The binder covers a patch of a bacterial nitrogen regulatory protein where helices, loops and a strand meet, mixing hydrophobic side chains with lysines and arginines.

Target sequence: MNISDNLVKDLVIHELASSGKAEVLKEMVSALKATGFEFDVEKALGVLNDREKLGTTGIGDGIAIPHGKLECLEEIVVIVGRSRDGVDFESLDMKPCKIFFMVLAPEQGAGAHLKVLAQISRQLKDEAFRQAFIDTNDKQELLNLLGVS

Starting minibinder, 67 residues: MSLLERALEAYRANPDNPIDAVYEVLKDEPDEAQMAAFDYLEREVGNARFLFDFPERVGDEIERREQ

In silico complex, binder last:
């Protein structure tokens, strides 16, 4: 399995405009809306915020993995974002987050959900990959690094 | 003791290797039970390392089974 199996180029944001936690969640969910997918934006933000209240998904090393279940989905959706300067995401290491993988999953398909999270985790444990991700100069470089056509 | 309570106890009792201890409790359960355990432990533990390490451990096994 490859991380790119769940990635779509229209859901890859090379440079996040937001600098704060609430704003970056809205920006990333808005990218899904912009693809023409019909869903309840406020409900999606609600499930993401409710998850963040349990404990930040800013897990350190500049990484955030916001996630939640959204019942209108038939398959897992991953939204990817890079912030060169970093977003204040209330990360556990108290540093800005520069690498964002948002995972929205349907209610069913627990095996597929765990596999996607595993693929993301495995890739992001690679320090060289994290640095290359942050250092990309345009969207096409980021897409090439992620293996997205 | 419930499955989820046993998983949490395994996590807390094994600070040097908590993920493998949790996996040993869960490894023969269906994917839905493993995901429920992930959700439960995510709430109870509040440790971002678990968000990272548990899916990796379980996902590797799912891929192995599908081969």
């Amino acid at each position: 399995m490859n991380i790119s199996d769940n990635l779509v180029k229209d859901l890859v944001i090379h440079e996040l405009a937001s600098s704060g936690k609430a704003e970056v969640l809205k920006e990333m969910v808005s990218a899904l809306k912009a693809t023409g997918f019909e869903f309840d934006v406020e409900k999606a933000l609600g499930v993401l915020n409710d998850r963040e209240k349990l404990g930040t998904t800013g897990i350190g090393d500049g990484i955030a993995i916001p996630h939640g279940k959204l019942e209108c989905l038939e398959e897992i959706v991953v939204i990817v974002g890079r912030s060169r300067d970093g977003v204040d995401f209330e990360s556990l290491d108290m540093k800005p987050c520069k690498i964002f993988f948002m995972v929205l999953a349907p209610e069913q398909g627990a095996g597929a959900h765990l596999k996607v999270l595993a693929q993301i985790s495995r890739q992001l444990k690679d320090e060289a990959f994290r640095q290359a991700f942050i250092d990309t100069n345009d969207k096409q470089e980021l897409l090439n690094l992620l293996g997205v056509s | 003791m419930s499955l989820l309570e046993r998983a949490l106890e395994a996590y807390r009792a094994n600070p040097d290797n908590p993920i493998d201890a949790v996996y040993e409790v869960l490894k023969d359960e269906p994917d839905e039970a493993q995901m429920a355990a992930f959700d439960y432990l995510e709430r109870e533990v509040g440790n971002a390392r678990f968000l990272f390490d548990f899916p990796e451990r379980v996902g590797d096994e799912i891929e192995r089974r599908e081969q």

All structures and outcomes here are computed, and none has been confirmed by experiment. Each trial edits the current lead, which at first is the starting binder.

## Trial 1: E32I

Binder E32, in helix 3, only grazes target A110. What does the hydrophobic swap E32I do?

Prediction: Binding is weaker in the model, and the edit is dropped. No reliable pose emerges, and so faint an original contact does not explain the loss.

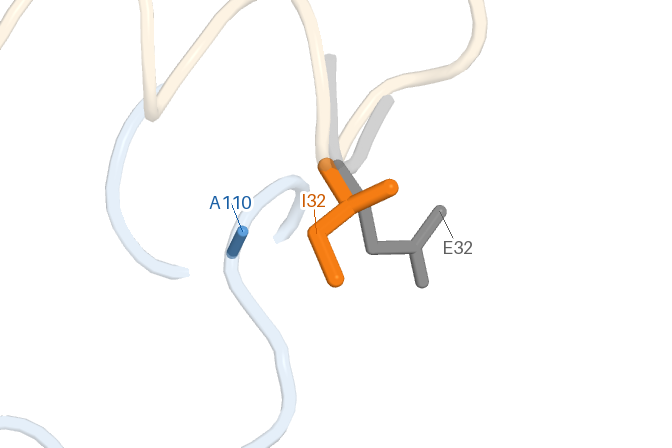
E32I beside target A110, with the old side chain gray, the new one orange and the target blue. Each close-up shows one of several predicted models, with close polar atoms joined by dashes; the text goes by what most predictions agree on, which may be fewer bonds.

## Trial 2: Q34Y, M35E, D39T

In helix 3, Q34 brushes target L114, M35 rests on target A110, H113 and L114, and D39 pairs with target K69. How do Q34Y, M35E and D39T fare?

Prediction: The design outperforms in silico and becomes the current lead. E35 takes over the K69 salt bridge and hydrogen-bonds to H113, while T39 makes no lasting contact. The relocated acid may help, though no edit is isolated.

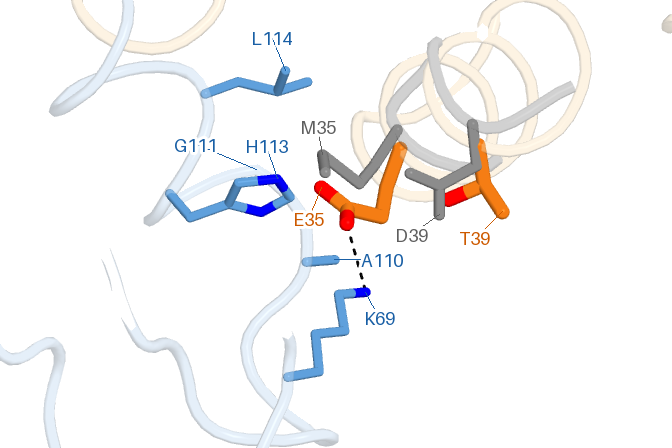
M35E and D39T with target K69, H113 and L114.

## Trial 3: P55S

Binder P55, in helix 4, lies against target L114 and L117. What follows from P55S?

Prediction: The modelled interface improves, making this the current lead. S55 keeps L117, and binder E56 gains target A118 and S121, although some other contacts lapse. Removing the rigid proline may let the helix settle differently.

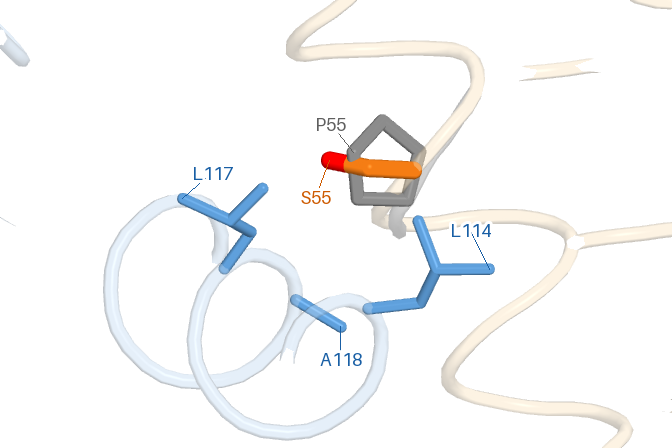
P55S with target L114, L117 and A118.

## Trial 4: T39D

Binder T39 scarcely reaches target K69. Does the added charge of T39D matter?

Prediction: Modelled binding is about the same, so T39 stays. D39 forms a salt bridge to K69, perhaps adding little because binder E35 already pairs with that lysine.

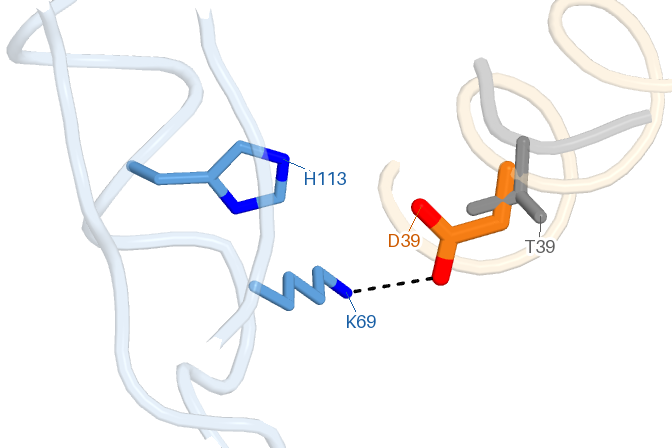
T39D with target K69 and H113.

## Trial 5: F52Q, E56Y, G59M

In helix 4, F52 nestles against target I59, I65, I120 and S121. Binder E56 engages target A118, S121, R122 and K125, while G59 skims target L114, K115 and A118. What comes of F52Q, E56Y and G59M?

Prediction: A large predicted loss rules them out, and the binder has no dependable placement. Lost hydrophobic packing, a lost salt bridge to K125 or crowding by methionine could each contribute.

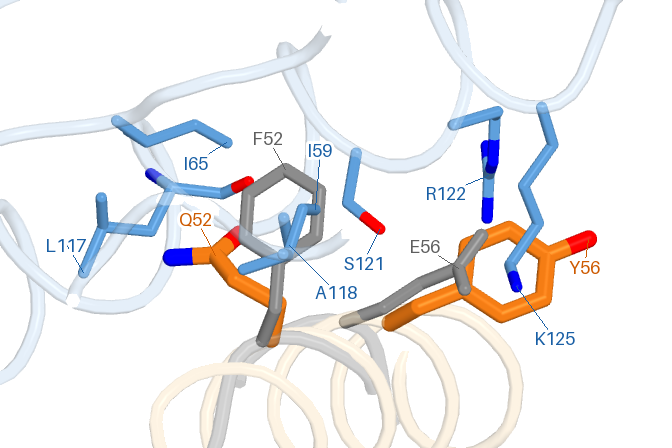
F52Q and E56Y with target I59, I65, S121 and K125.

## Trial 6: Y34F

Binder Y34 lightly touches target L114. What happens when Y34F removes its hydroxyl?

Prediction: The designs are about level in silico, and the current lead stands. F34 touches L114 just as lightly, suggesting that the hydroxyl contributes little.

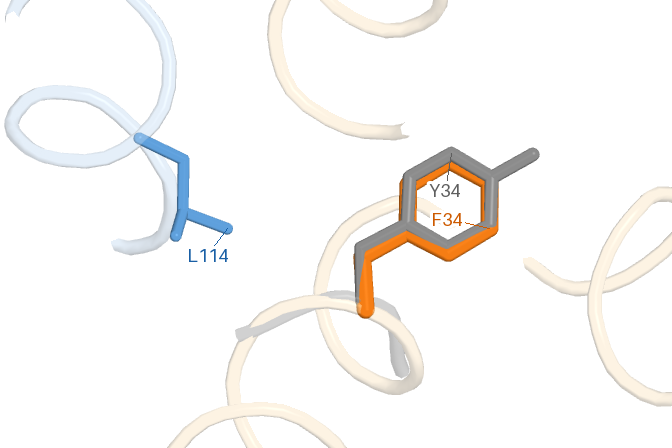
Y34F beside target L114.

## Trial 7: L51Y, E56P, E63R

Binder L51 grazes target R51, E56 contacts target A118, S121, R122 and K125, and E63 meets target M1 and pairs with target R122. How does the model respond to L51Y, E56P and E63R?

Prediction: The design is far less likely to bind, by the model, and is discarded. Its pose is uncertain. Two acids vanish from a basic surface, and proline may distort helix 4.

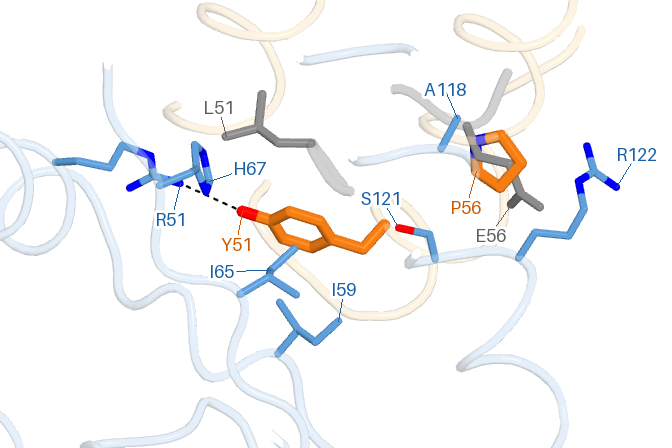
E56P and L51Y with target R51, I59, S121 and R122.

## Trial 8: E35M, T39D, S55P

Binder E35 bonds with target K69 and H113, T39 brushes that same lysine, and S55 sits on target L117. What if E35M, T39D and S55P restore the starting residues?

Prediction: The combination underperforms in silico and is set aside. M35 and P55 touch more target residues, and D39 pairs with K69, but binder R49 loses target I59 and D61. Since T39D alone is neutral, the other edits probably carry the cost.

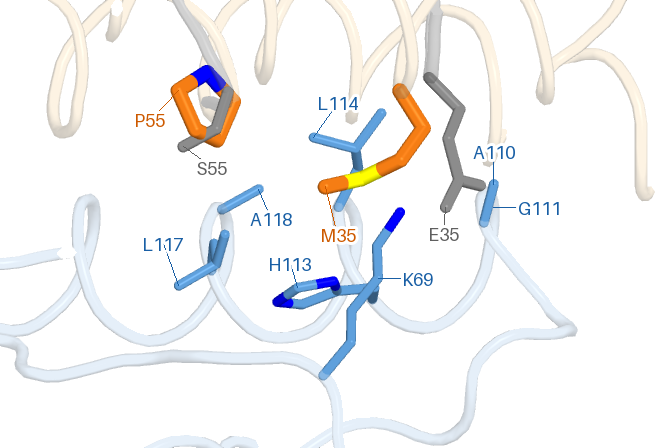
E35M and S55P with target K69, H113, L114 and L117.

## Trial 9: E35K, R43I, E66R

Binder E35 and E66 form salt bridges with target K69 and K115 respectively, while binder R43 skims target L54. Where do E35K, R43I and E66R lead?

Prediction: Modelled binding is far weaker, and none is kept. With no trustworthy pose to inspect, repulsion from the two target lysines is only a plausible cause.

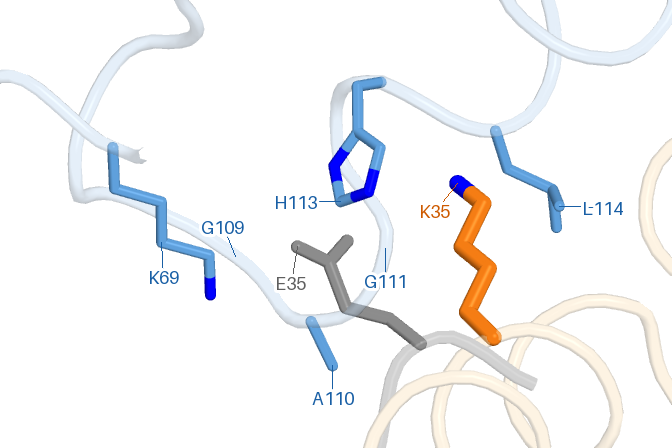
E35K with target K69, A110 and H113.

## Trial 10: E35D

Binder E35 reaches both K69 and H113 on the target. Does shortening it with E35D make a difference?

Prediction: Computed binding hardly moves, so E35 remains. D35 loses the H113 hydrogen bond but holds K69 and touches target G111. Either acid length seems to fit.

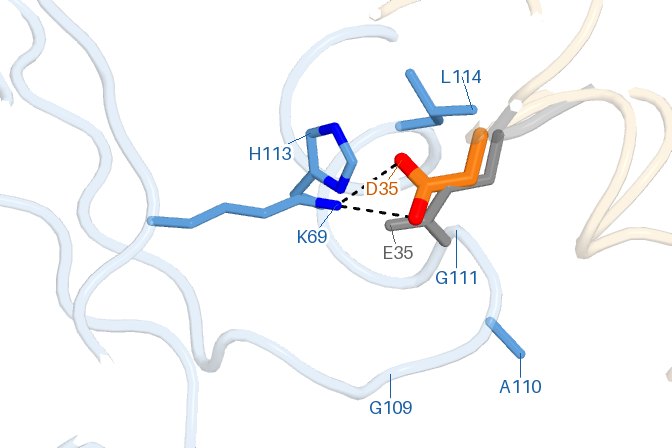
E35D with target K69, G111 and H113.

## Trial 11: Y34G, E42Q, G46M

Binder E42, in helix 3, pairs with target R51 and hydrogen-bonds to target H67. Binder Y34 grazes target L114, and loop residue G46 grazes target L54 and G55. What do Y34G, E42Q and G46M bring?

Prediction: The modelled interface deteriorates sharply, and the edits are dropped. No convincing pose remains. Neutralizing E42 may matter, as may adding glycine to a helix or removing it from a loop.

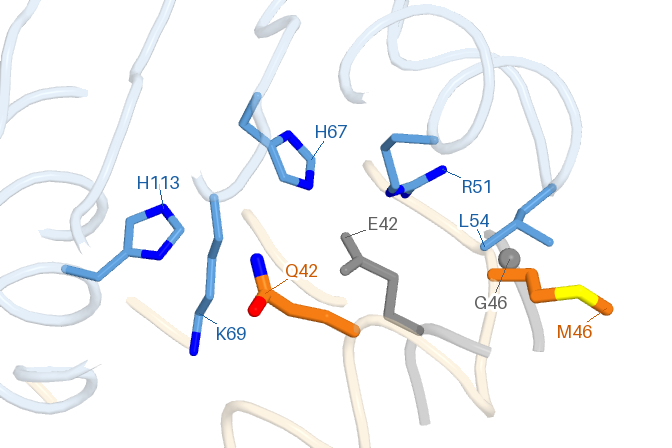
E42Q and G46M with target R51, L54 and H67.

## Trial 12: E35D, R49K, D60E

Binder E35 holds target K69 and H113, R49 holds target I59 and D61, and D60 pairs with target R122. How do the charge-preserving E35D, R49K and D60E compare?

Prediction: They roughly tie in silico and are not adopted. Both acids keep their salt bridges, while K49 only brushes target I59 and L92, so the arginine's contacts appear dispensable here.

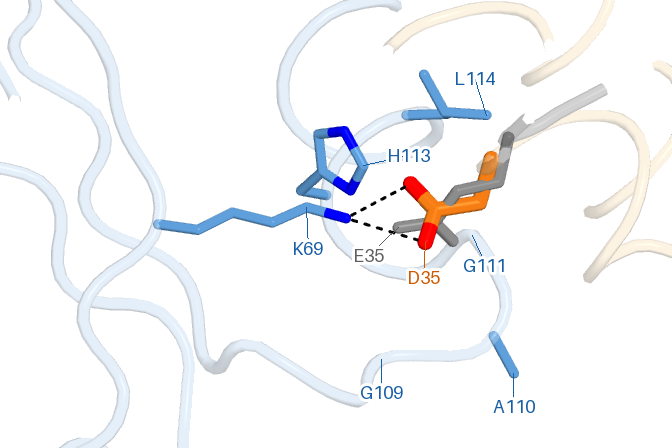
E35D with target K69, G111 and H113.

## Trial 13: Y34F, T39D, V58F

Binder Y34 and V58 make glancing contact with target L114, as T39 does with target K69. What results from Y34F, T39D and V58F?

Prediction: A predicted gain makes this the current lead. D39 pairs with K69, and binder E35 and F38 add contacts with target A110 and H113 respectively. Y34F and T39D are each neutral alone, pointing to V58F or the combination. F58 has no stable target contact, so its role is unexplained.

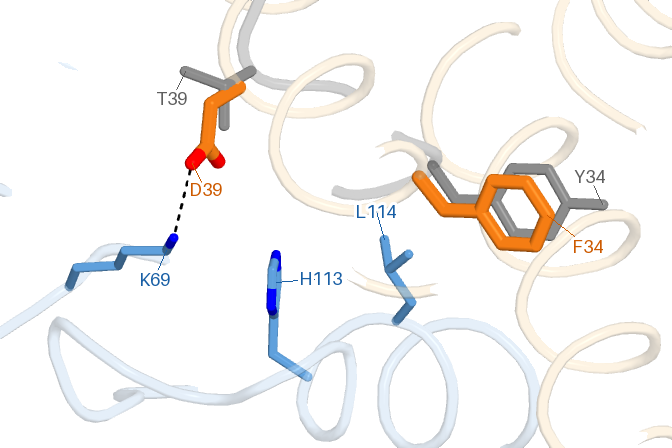
T39D and Y34F with target K69, H113 and L114.

## Trial 14: E35K, L51F, F52N

Binder E35 engages target K69, A110, G111 and H113, L51 skims target R51, and F52 lies on target I59, I65 and H67. What is the effect of E35K, L51F and F52N?

Prediction: Binding is expected to be weaker, and the current lead stays. F51 takes over F52's partners and N52 hydrogen-bonds to target S121, but K35 sits near the like-charged K69, a possible penalty.

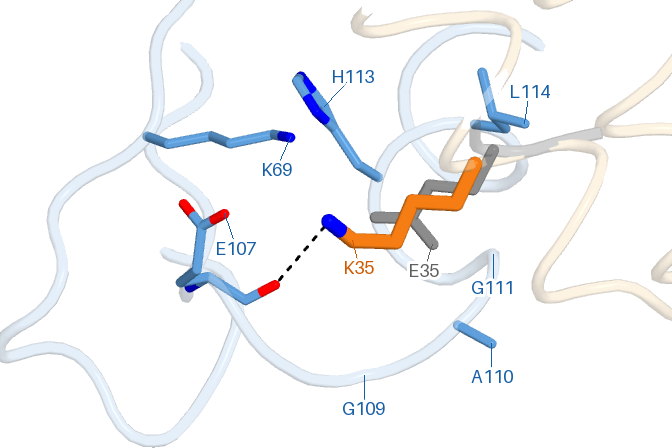
E35K with target K69, E107 and A110.

## Trial 15: F38L, D39Q, E63D

Binder F38, in helix 3, covers target H113, L114 and L117, D39 pairs with target K69, and E63 leans on target K115. How do F38L, D39Q and E63D perform?

Prediction: They underperform in silico and are left behind. The pose shifts, L38 retains only L114, and Q39 and D63 find target H113 and R122 respectively. Reduced packing and the loss of both K69 salt bridges may be responsible.

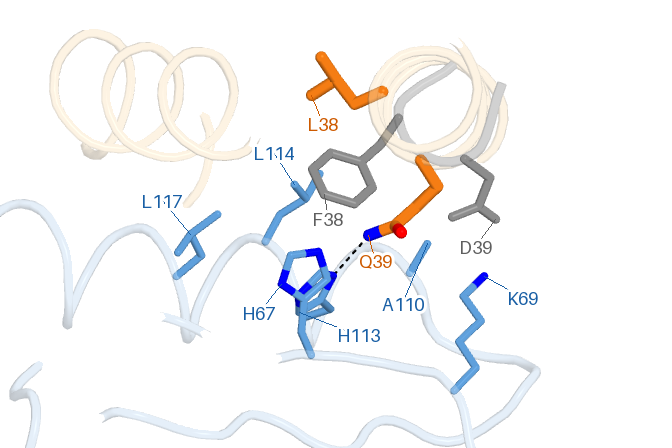
D39Q and F38L with target K69, H113, L114 and L117.

## Trial 16: E35Q, V45L, A48I

Binder E35 bonds with target K69, H113 and nearby backbone, V45 brushes target L54, and A48 rests on target T57. What changes with E35Q, V45L and A48I?

Prediction: Modelled binding holds about steady, and the edits are not kept. Q35 loses those bonds, while I48 adds target I59. Extra packing may compensate, or binder D39 may suffice for K69.

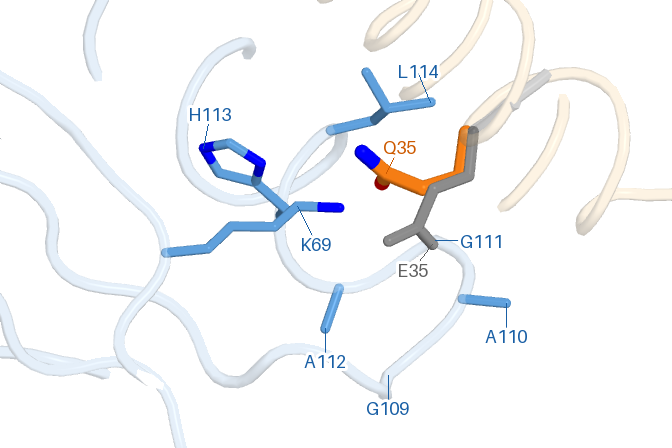
E35Q with target K69, G111 and H113.

## Trial 17: E42Y

Binder E42 forms a salt bridge to target R51 and a hydrogen bond to target H67. What does the aromatic swap E42Y do?

Prediction: The result is a predicted loss, so E42 stays. Y42 still lies against R51 but makes neither bond, suggesting that packing cannot replace the acid here.

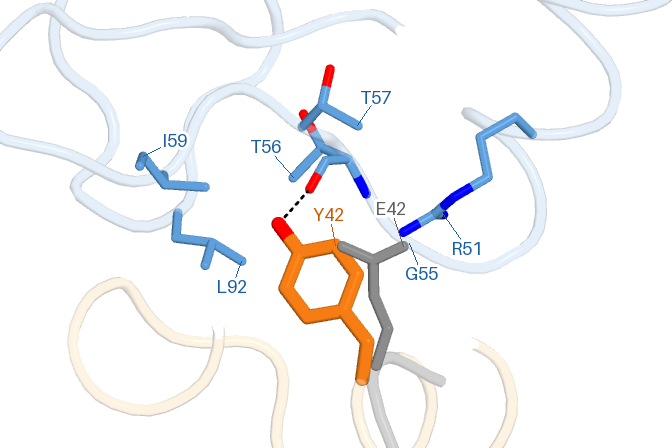
E42Y with target R51, T57 and I59, the old binder laid onto the new pose.

## Trial 18: E35L, F52M, E56D

Binder E35 pairs with target K69, F52 covers target I59, I65 and H67, and E56 spans target A118, S121, R122 and K125. How do E35L, F52M and E56D turn out?

Prediction: Computed binding is much weaker, and the edits are rejected. M52 still packs broadly, but L35 touches only target A110 and D56 keeps only K125. The missing polar bonds are a likely cause, though no edit is isolated.

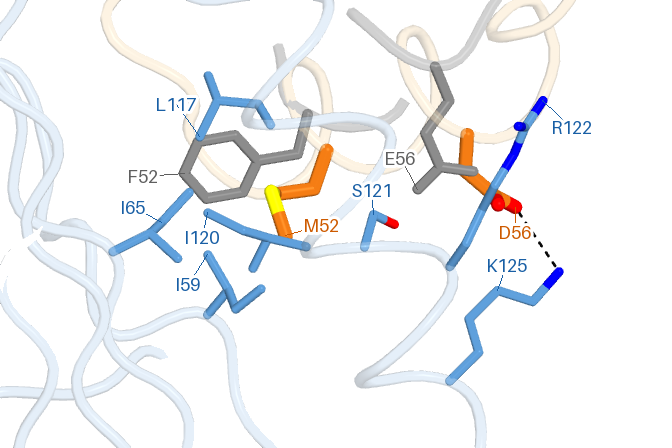
F52M and E56D with target I59, I65, S121, R122 and K125.

## What this target wants

The best design comes from trial 13. It differs from the start by Q34F, M35E, P55S and V58F, and its predicted binding is far stronger, with a confidently modelled interface.

Final sequence: MSLLERALEAYRANPDNPIDAVYEVLKDEPDEAFEAAFDYLEREVGNARFLFDFSERFGDEIERREQ

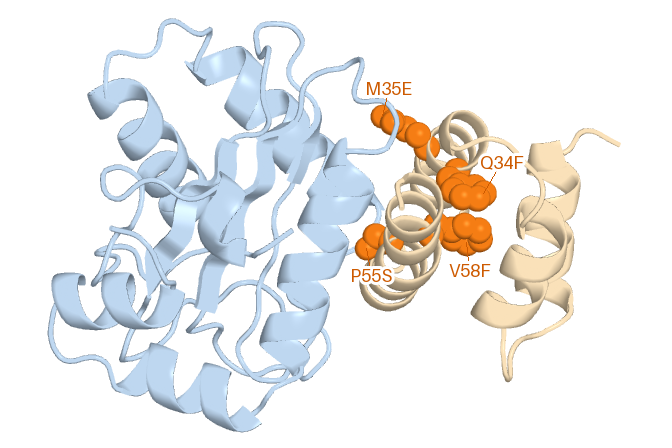
The final complex, with the target pale blue, the binder pale orange and side chains that differ from the start as orange spheres.

The predictions favor acids surrounding a hydrophobic center. On binder helix 3, they favor E42 against target R51 and H67, and at least one acid near target K69. Binder position 35 accepts glutamate or aspartate, and tolerates glutamine in one combination that retains D39. On helix 4, binder D53, E56, D60 and E66 meet target K125, R122 and K115, with glutamate at 56 reaching more partners than aspartate.

Binder F38 covers target L114 and L117, binder F52 covers target I59 and I65, and serine is favored over proline at binder position 55. The predictions argue against tyrosine at 42 and, less certainly because those edits come in groups, against positive charges facing the target's basic residues, polar replacements for F52, a smaller side chain at 38 and replacing E56.